The target is a cupin domain-containing protein from Halobacteria. The binding site is a largely helical, leucine-rich patch toward its C-terminus, and the binder is a 116-residue nanobody (VHH).

Target sequence: MTERMRNGSEGLTAESASSQVIENPIAGEQVTFLRRRDDTDGELVELELVAEPFAAGPPEHVHDHQEERFEILAGSVTGTLDGEPFTATAGDSLVVSAGTPHRWWNDGEEELRARVEVRPALEIAEFLETVYGLAADGKTNAKGIPNPLQMAVIADHYWETNHLVSPPAPIQKLVFSLLAPLGRLVGYRAFYPEYSSRSDRVD

Starting nanobody: QVQLQESGGGLVQAGGSLRLSCAASGNISNLSTYGWYRQAPGKEREFVAGITLSIKKYADSVKGRFTISRDNAKNTVYLQMNSLKPEDTAVYYCAAEDRPTQGNYWGQGTQVTVSS

Predicted starting complex, target first:
């Protein structure tokens, strides 16, 4: 039991001794994994999100099978939840139910810091490692988007974890399912071990 | 069982052309994407070209010189190789992705040798 969990200054719990950090310099975001799928027998991923002032956040997306719980530790977050605008500040919490389209961003002058739980875990940690790693490795455009074949492999593999709201899901599913095999043949992957944040990772 | 059989390799002078064929046979209903790889002596196998439906992708080193195509009636994929260079010398392998496993079936390979 880690009753000595820290607030946003360190932002870490006792579980953070096993935590991994990933950064997305294009998005101005950092994620620290506090607990991952293997740590929780698939029940959840717990992470701390840090987003720079004016970070644009992700495009509108949906987790068909996961609930997200946000606890705002510092700064503020703005966004939409099922089309309805919201703002939250330090001390606030919010819940995004499975299947709810949402988007968030930091339009404030201070760093956003939030603790996030995603239930069930699925492959959300691996998804984030891949997207952040590609961005940090210069494999994306200035908006953090990889080339279409890499995008297709990612979107196809992680569809059940999350997907974009636009374009319409049936069109996305068709396009990505057609392109992903070609992307894999070219050598694109949905997961890259070199981007994994785990401490036992080998070169 | 899936079998991929390459043909059309050989010795050719620099600047020449060759056409490789890959005939697919057996239980091919789960194959949707075909490609060509090559492996030069002492080097790792590298992607050359791929095709799914009519969508094509090429390695940068062969763009403008090689063309991949498919004849669905014959279950055959072709690689037309023009303006060949000594650097294109390699064993060329046909590959097909098995959709359920996302792994590849491979042919036995066909040697292409480009002389100066």
């Amino acid at each position: 039991m880690t009753e000595r969990m820290r607030n946003g200054s360190e932002g870490l719990t006792a579980e953070s001794a096993s935590s991994q950090v990933i950064e997305n310099p294009i998005a101005g975001e950092q994620v620290t994994f506090l607990r991952r799928r293997d740590d929780t027998d698939g029940e959840l991923v717990e992470l701390e999100l840090v987003a720079e002032p004016f970070a644009a956040g992700p495009p509108e997306h949906v987790h068909d099978h996961q609930e997200e719980r946000f606890e705002i530790l510092a700064g503020s977050v703005t966004g939409t939840l099922d089309g309805e605008p919201f703002t939250a500040t330090a001390g606030d919490s919010l819940v995004v139910s499975a299947g709810t389209p949402h988007r968030w961003w930091n339009d404030g002058e201070e760093e956003l810091r939030a603790r996030v739980e995603v239930r069930p875990a699925l492959e959300i940690a691996e998804f984030l490692e891949t997207v952040y790693g590609l961005a940090a490795d210069g494999k994306t455009n200035a908006k953090g988007i990889p080339n279409p074949l890499q995008m297709a492999v990612i979107a196809d593999h992680y569809w059940e974890t999350n997907h974009l709201v636009s374009p319409p899901a049936p069109i996305q599913k068709l396009v990505f399912s057609l392109l992903a095999p070609l992307g894999r043949l070219v050598g694109y992957r949905a997961f890259y071990p070199e981007y994994s944040s785990r401490s036992d990772r080998v070169d | 069982q899936v079998q991929l059989q390459e043909s059309g390799g050989g010795l050719v002078q620099a600047g020449g052309s060759l056409r490789l064929s890959c005939a697919a046979s057996g239980n091919i209903s789960n194959l949707s994407t075909y490609g060509w790889y090559r492996q030069a002596p002492g080097k790792e196998r590298e992607f050359v070209a791929g095709i799914t439906l009519s969508i094509k992708k090429y390695a940068d080193s062969v763009k403008g010189r090689f063309t991949i195509s498919r004849d669905n009636a014959k279950n055959t994929v072709y690689l037309q190789m023009n303006s060949l260079k000594p650097e294109d010398t390699a064993v060329y392998y046909c590959a097909a992705e098995d959709r359920p496993t996302q792994g590849n079936y491979w042919g036995q390979g066909t040697q292409v040798t480009v002389s100066s």

Residues are numbered sequentially along each chain, not by an antibody scheme. All structures and all gains or losses in binding described here are computed, and none has been checked experimentally.

The site comprises target residues Leu149, Ser177, Leu178, Pro181, Leu182, Arg184, Leu185 and Val186 in helices, and Gly187 in a loop. In the starting model, the nanobody's CDR1 residue Thr33 rests against Pro181, Leu182 and Leu185. From CDR2, Thr52, Leu53, Ile55 and Lys57 together cover target Leu149, Leu178, Leu179, Leu182 and Val186. Framework residues Tyr37 and Phe47 both meet target Leu185, with Tyr37 hydrogen bonding to its backbone and Phe47 also reaching Val186. In CDR3, Glu97 and Gln102 engage target Arg184. Each round mutates the best design so far, called the current lead.

## Round 1: T33R

The CDR1 mutation T33R makes the modelled interaction much weaker than that of the starting design. Threonine fits against target Pro181, Leu182 and Leu185, whereas the arginine variant cannot be placed reliably. A long, charged side chain is probably hard to accommodate among these nonpolar residues.

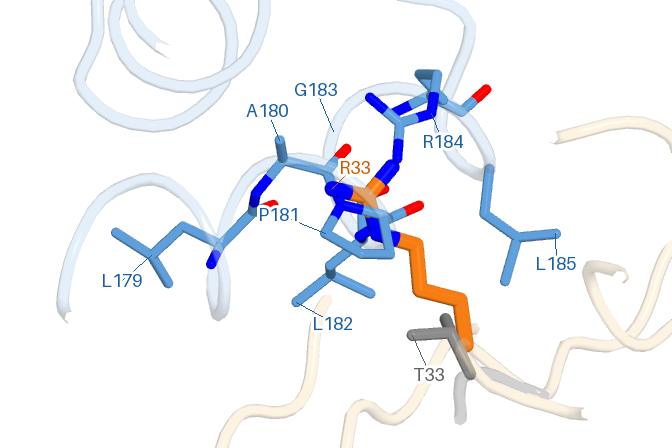
T33R overlaid on the earlier pose near target Pro181, Leu182 and Leu185, with the old side chain gray, the new one orange and target residues blue. The close-ups each come from a single predicted structure, whose polar contacts are dashed; the text follows the consensus of the predictions, so the two can differ.

## Round 2: S32R/Y34W

With S32R/Y34W, also in CDR1, the modelled interaction weakens sharply. Binder Ser32 only grazes target Pro181, as Tyr34 does Leu185, and the variant has no dependable pose. Both replacements add bulk beside Thr33 and might disturb its fit, but their effects cannot be separated.

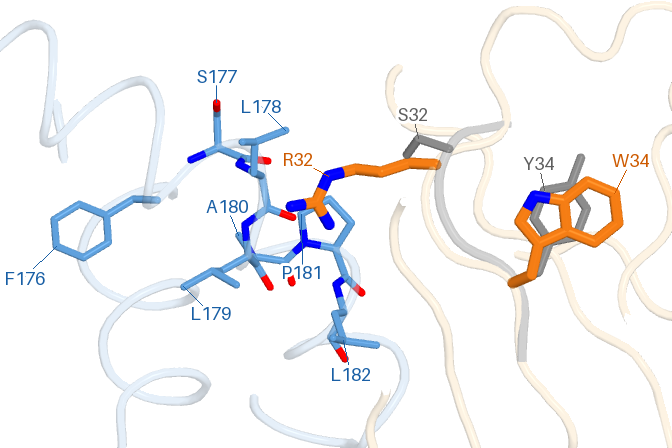
S32R/Y34W overlaid on the earlier pose, beside target residues Phe176 through Leu182.

## Round 3: T33V/G50S

Pairing T33V in CDR1 with G50S in CDR2 gives a far weaker modelled interaction. Binder Gly50 lightly touches target Leu182 and Leu185, which Thr33 also contacts, and the variant's placement is uncertain. Valine keeps threonine's shape but lacks its hydroxyl, while serine adds a polar side chain where room may be scarce. Either could be responsible.

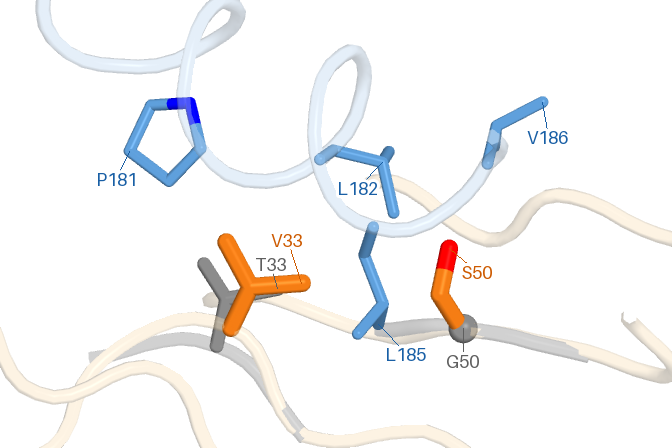
T33V/G50S overlaid on the earlier pose, with target Pro181, Leu182, Leu185 and Val186.

## Round 4: I55Y/N104V

The modelled interaction becomes much weaker with I55Y/N104V. In the current lead, CDR2 residue Ile55 lies against target Leu179 and Leu182, while CDR3 residue Asn104 just brushes Leu185. No trustworthy pose emerges for the variant. Tyrosine may fit the leucines less well than isoleucine, although valine could also contribute.

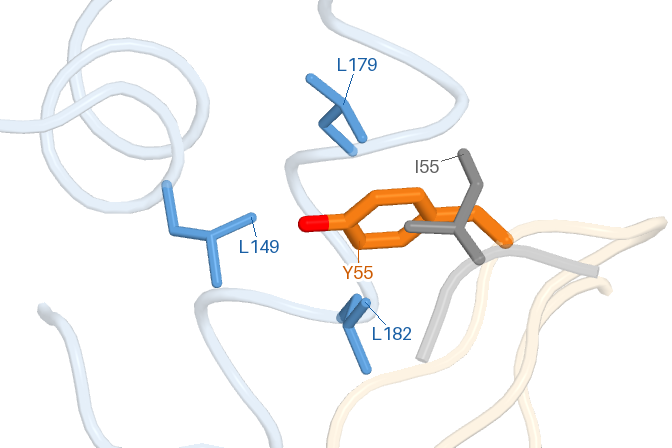
I55Y with target Leu149, Leu179 and Leu182.

## Round 5: T52I/P100V

T52I/P100V greatly weakens the modelled interaction. Thr52 in CDR2 contacts target Leu182, and Pro100 in CDR3 has no lasting contact. Isoleucine would seem a good partner for leucine, yet the variant finds no clear binding position, so contacts do not explain the loss. Removing proline might alter the shape of CDR3.

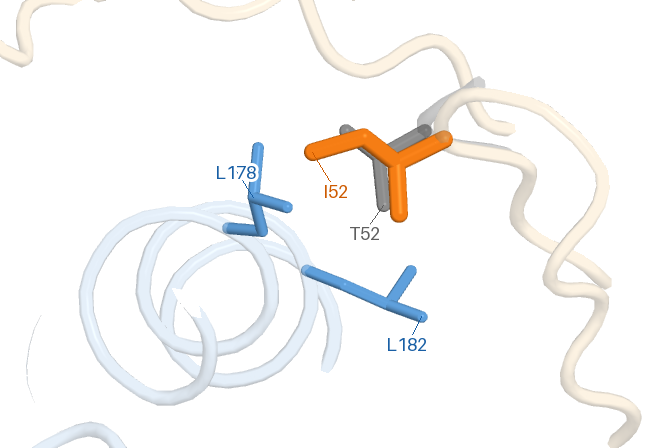
T52I beside target Leu178 and Leu182.

## Round 6: Q102D/N104E

The CDR3 mutations Q102D/N104E leave the modelled interaction far weaker, and the starting design remains the current lead. Binder Gln102 leans on target Arg184, and Asn104 skims Leu185. Acidic residues might be expected to attract the arginine, but no reliable pose supports this. They may instead repel binder Glu97 or put charge too near the leucine.

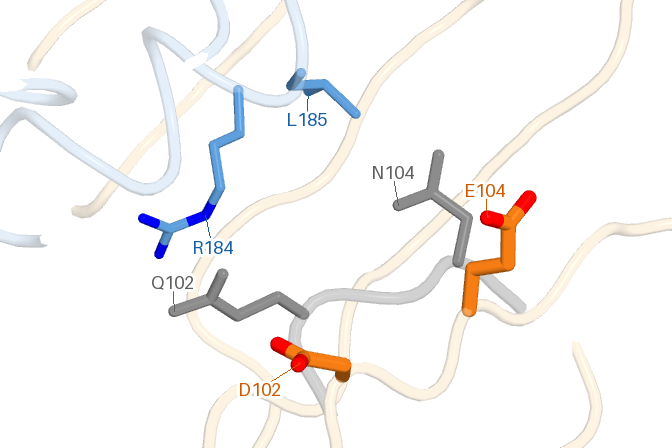
Q102D/N104E overlaid on the earlier pose, with target Arg184 and Leu185.

## Round 7: S54T/N104L

With S54T/N104L the modelled interaction gets stronger, and both mutations are carried forward. CDR2 position 54 makes no persistent target contact as either serine or threonine. In CDR3, Leu104 touches target Leu185 only lightly, as asparagine does. Leucine may suit that nonpolar neighbour better, but these contacts do not explain the gain, and neither mutation is tested alone.

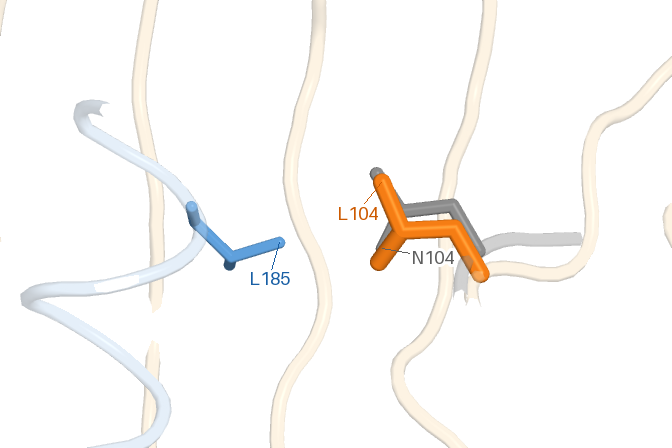
N104L next to target Leu185.

## Round 8: T33I/E97L

Against the new lead, T33I/E97L yields a much weaker modelled interaction. Binder Thr33 sits against target Pro181 and Leu185, while Glu97 contacts Pro181 and forms a salt bridge with Arg184. The variant's contacts are unresolved, but leucine cannot make that bridge. Its loss is a plausible cause, as is the extra bulk at position 33.

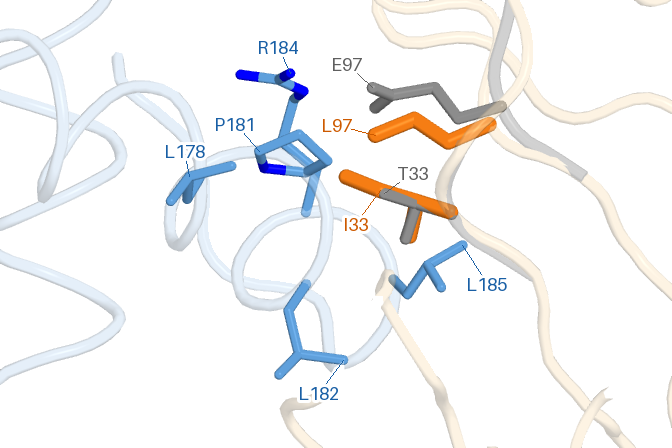
T33I/E97L overlaid on the earlier pose, with target Pro181, Arg184 and Leu185 among the residues drawn.

## Round 9: E97R/L104Y

A steep weakening of the modelled interaction follows E97R/L104Y in CDR3. The glutamate that pairs with target Arg184 becomes a positive residue, and the leucine at the edge of Leu185 becomes a larger aromatic one. Charge repulsion is a reasonable inference, though the variant has no credible pose and tyrosine may share the blame.

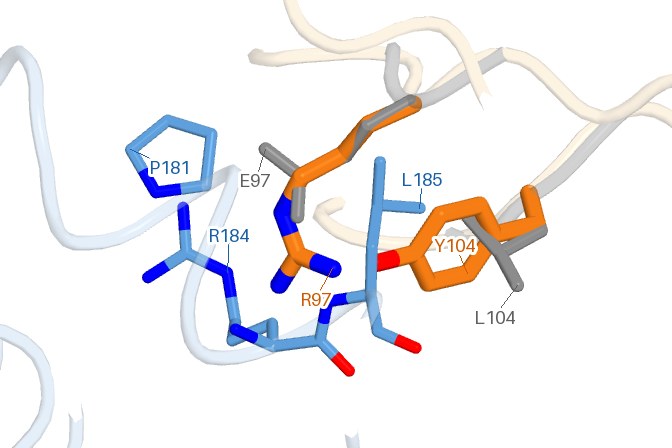
E97R/L104Y overlaid on the earlier pose, with target Pro181, Arg184 and Leu185.

## Round 10: T52Y

The single CDR2 mutation T52Y makes the modelled interaction much weaker. Threonine rests on target Leu182, and with tyrosine the nanobody no longer settles into a well-defined position. The large ring appears to be poorly accommodated in the current lead, although the contacts do not show why.

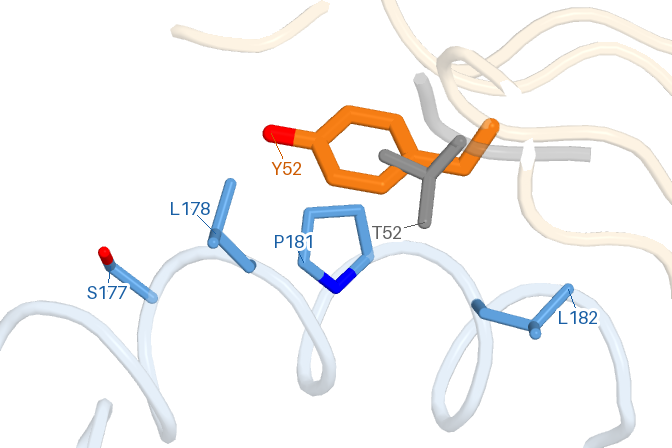
T52Y with target Ser177, Leu178, Pro181 and Leu182.

## Round 11: K57I

K57I in CDR2 strengthens the modelled interaction and joins the current lead. Lysine reaches target Leu149 and Leu182. Isoleucine keeps only the Leu182 contact, and nearby binder Ile55 regains its own contact with that leucine. Replacing a charged side chain with a hydrocarbon probably makes this nonpolar surface easier to bury.

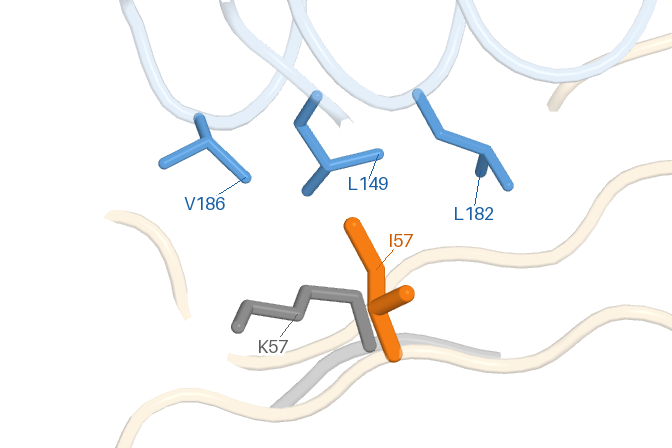
K57I with target Leu149, Leu182 and Val186.

## Round 12: I51V/T52S

The modelled interaction is essentially unchanged by I51V/T52S in CDR2, and the pair is not kept. Position 51 stays in marginal contact with target Leu182. Ser52 preserves threonine's contact with Leu182 and adds a hydrogen bond to the backbone of target Leu178, which binder Ile55 now also meets. These additions bring no net benefit, perhaps because both side chains become smaller.

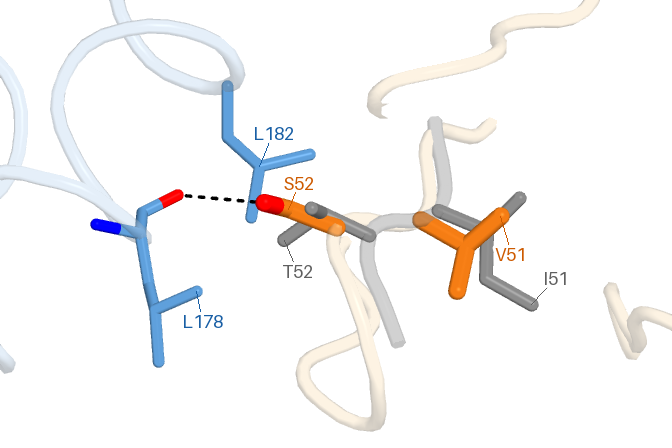
I51V/T52S beside target Leu178 and Leu182.

## Round 13: L53I/I57V

L53I/I57V leaves the modelled interaction about as strong as before, so the current lead stands. In CDR2, Ile53 retains only a trace of leucine's contact with target Leu178, while Val57 contacts Leu149 as well as Leu182. The effects may cancel, or both conservative swaps may simply be tolerated.

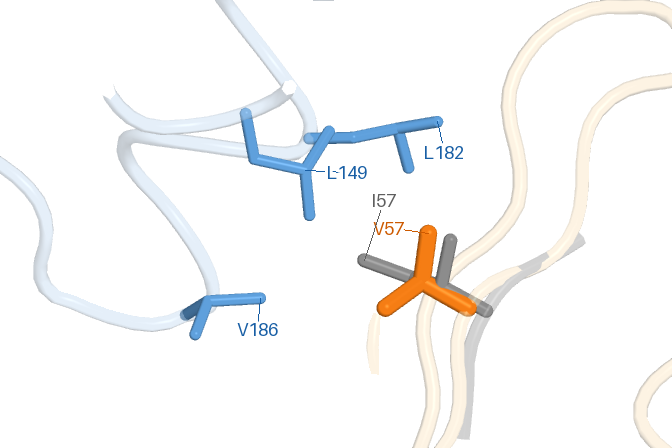
I57V with target Leu149, Leu182 and Val186.

## Round 14: L53R/L104F

With L53R/L104F, the modelled interaction is far weaker. Binder position 53 loses its hold on target Leu178, and the arginine finds no steady partner. Phe104 lies against target Arg184 and Leu185, making fuller contact than leucine does. The loss in CDR2 may outweigh this, though added contact does not establish that phenylalanine is helpful.

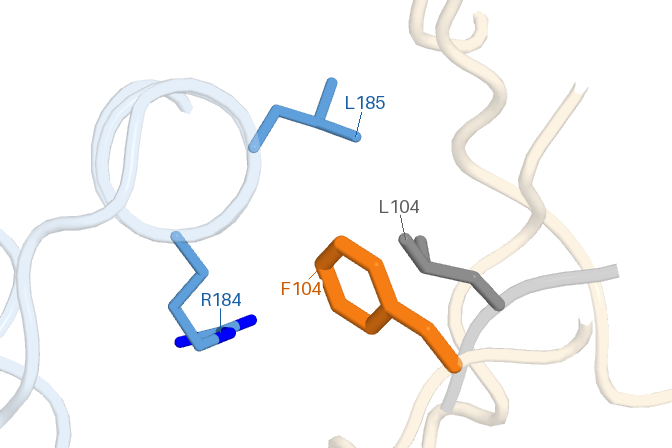
L104F with target Arg184 and Leu185.

## Round 15: L53I/I57R

The CDR2 pair L53I/I57R severely weakens the modelled interaction. In the current lead, Leu53 meets target Leu178 and Ile57 meets Leu182, but the variant cannot be positioned with confidence. Since L53I is tolerated alongside valine in round 13, Arg57 is the likely cause. Together with round 11, this suggests that positive charge suits this position less well than an aliphatic side chain.

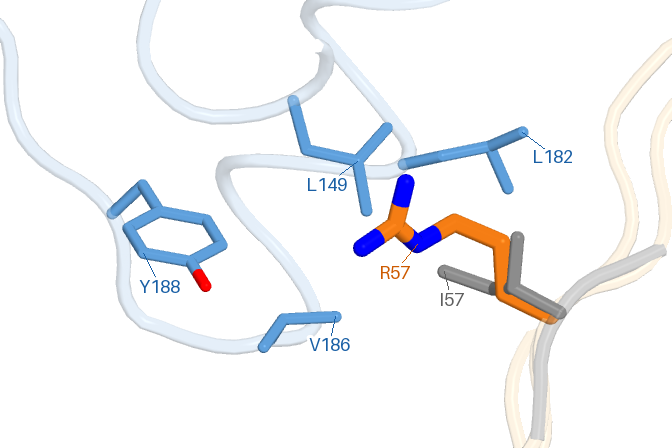
I57R overlaid on the earlier pose, with target Leu149, Leu182, Val186 and Tyr188.

## Round 16: T52Y/A95V

T52Y/A95V makes the modelled interaction stronger, and both mutations are kept. Tyr52 spans target Leu178, Pro181 and Leu182, whereas threonine reaches only Leu182. In CDR3, Val95 settles against target Leu185, where alanine has no steady contact. Elsewhere, binder Tyr37 gains a hydrogen bond to the Val186 backbone, Ile55 picks up Leu178, and Glu97 shifts its packing from Pro181 to Arg184.

The same tyrosine is strongly unfavorable in round 10, in a variant that lacks both K57I and A95V. One or both of these evidently changes its effect, perhaps by seating the nanobody so that the ring has room.

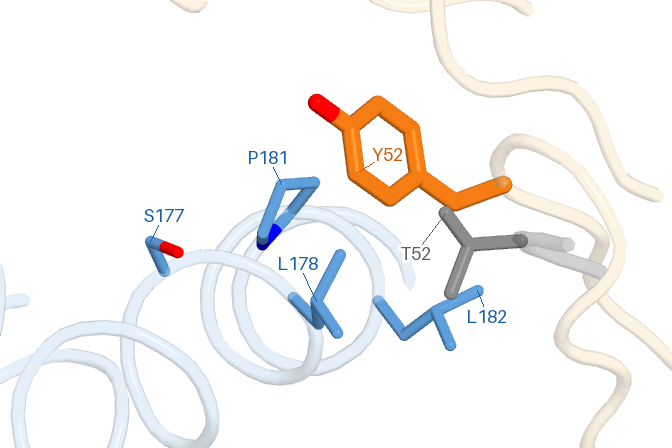
T52Y alongside target Ser177, Leu178, Pro181 and Leu182.

## The final design and the target's preferences

The best design overall is that of round 16, carrying T52Y/S54T/K57I/A95V/N104L. Its modelled interaction is much stronger than that of the starting nanobody, and its interface is predicted with confidence.

Final sequence: QVQLQESGGGLVQAGGSLRLSCAASGNISNLSTYGWYRQAPGKEREFVAGIYLTIKIYADSVKGRFTISRDNAKNTVYLQMNSLKPEDTAVYYCVAEDRPTQGLYWGQGTQVTVSS

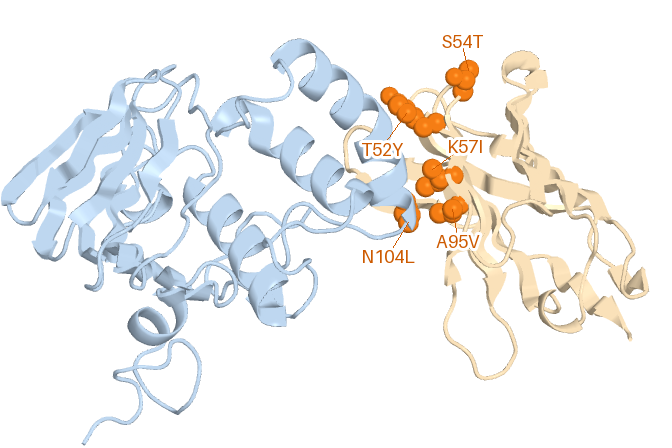
The whole final complex, with the target pale blue, the binder pale orange and side chains that differ from the start as orange spheres.

The predictions favor a binder that covers target Leu178, Pro181, Leu182 and Leu185 with well-fitted, mostly nonpolar side chains. In CDR2, this means aliphatic residues at 55 and 57 around Leu182, and tyrosine at 52 when accompanied by Ile57 and Val95. Target Leu185 is enclosed by binder Thr33, Phe47 and Val95, with Leu104 at the margin. Every variant that replaces the small Thr33 fares much worse, although only arginine is tested alone.

The favored polar contacts are specific. Binder Tyr37 hydrogen bonds to the backbone of target Leu185 and Val186, and the acidic Glu97 pairs with target Arg184, which Gln102 also contacts. Tyr37 and Phe47 are never mutated, so their importance is inferred from the structures alone.

The predictions argue against arginine on this binding face, most directly at 33 and 57 and, in paired mutations, at 32, 53 and 97. Variants that remove Glu97 or add acids at 102 and 104 also fare poorly. Greater bulk or hydrophobicity is not sufficient by itself, and a large side chain is best judged together with the residues around it.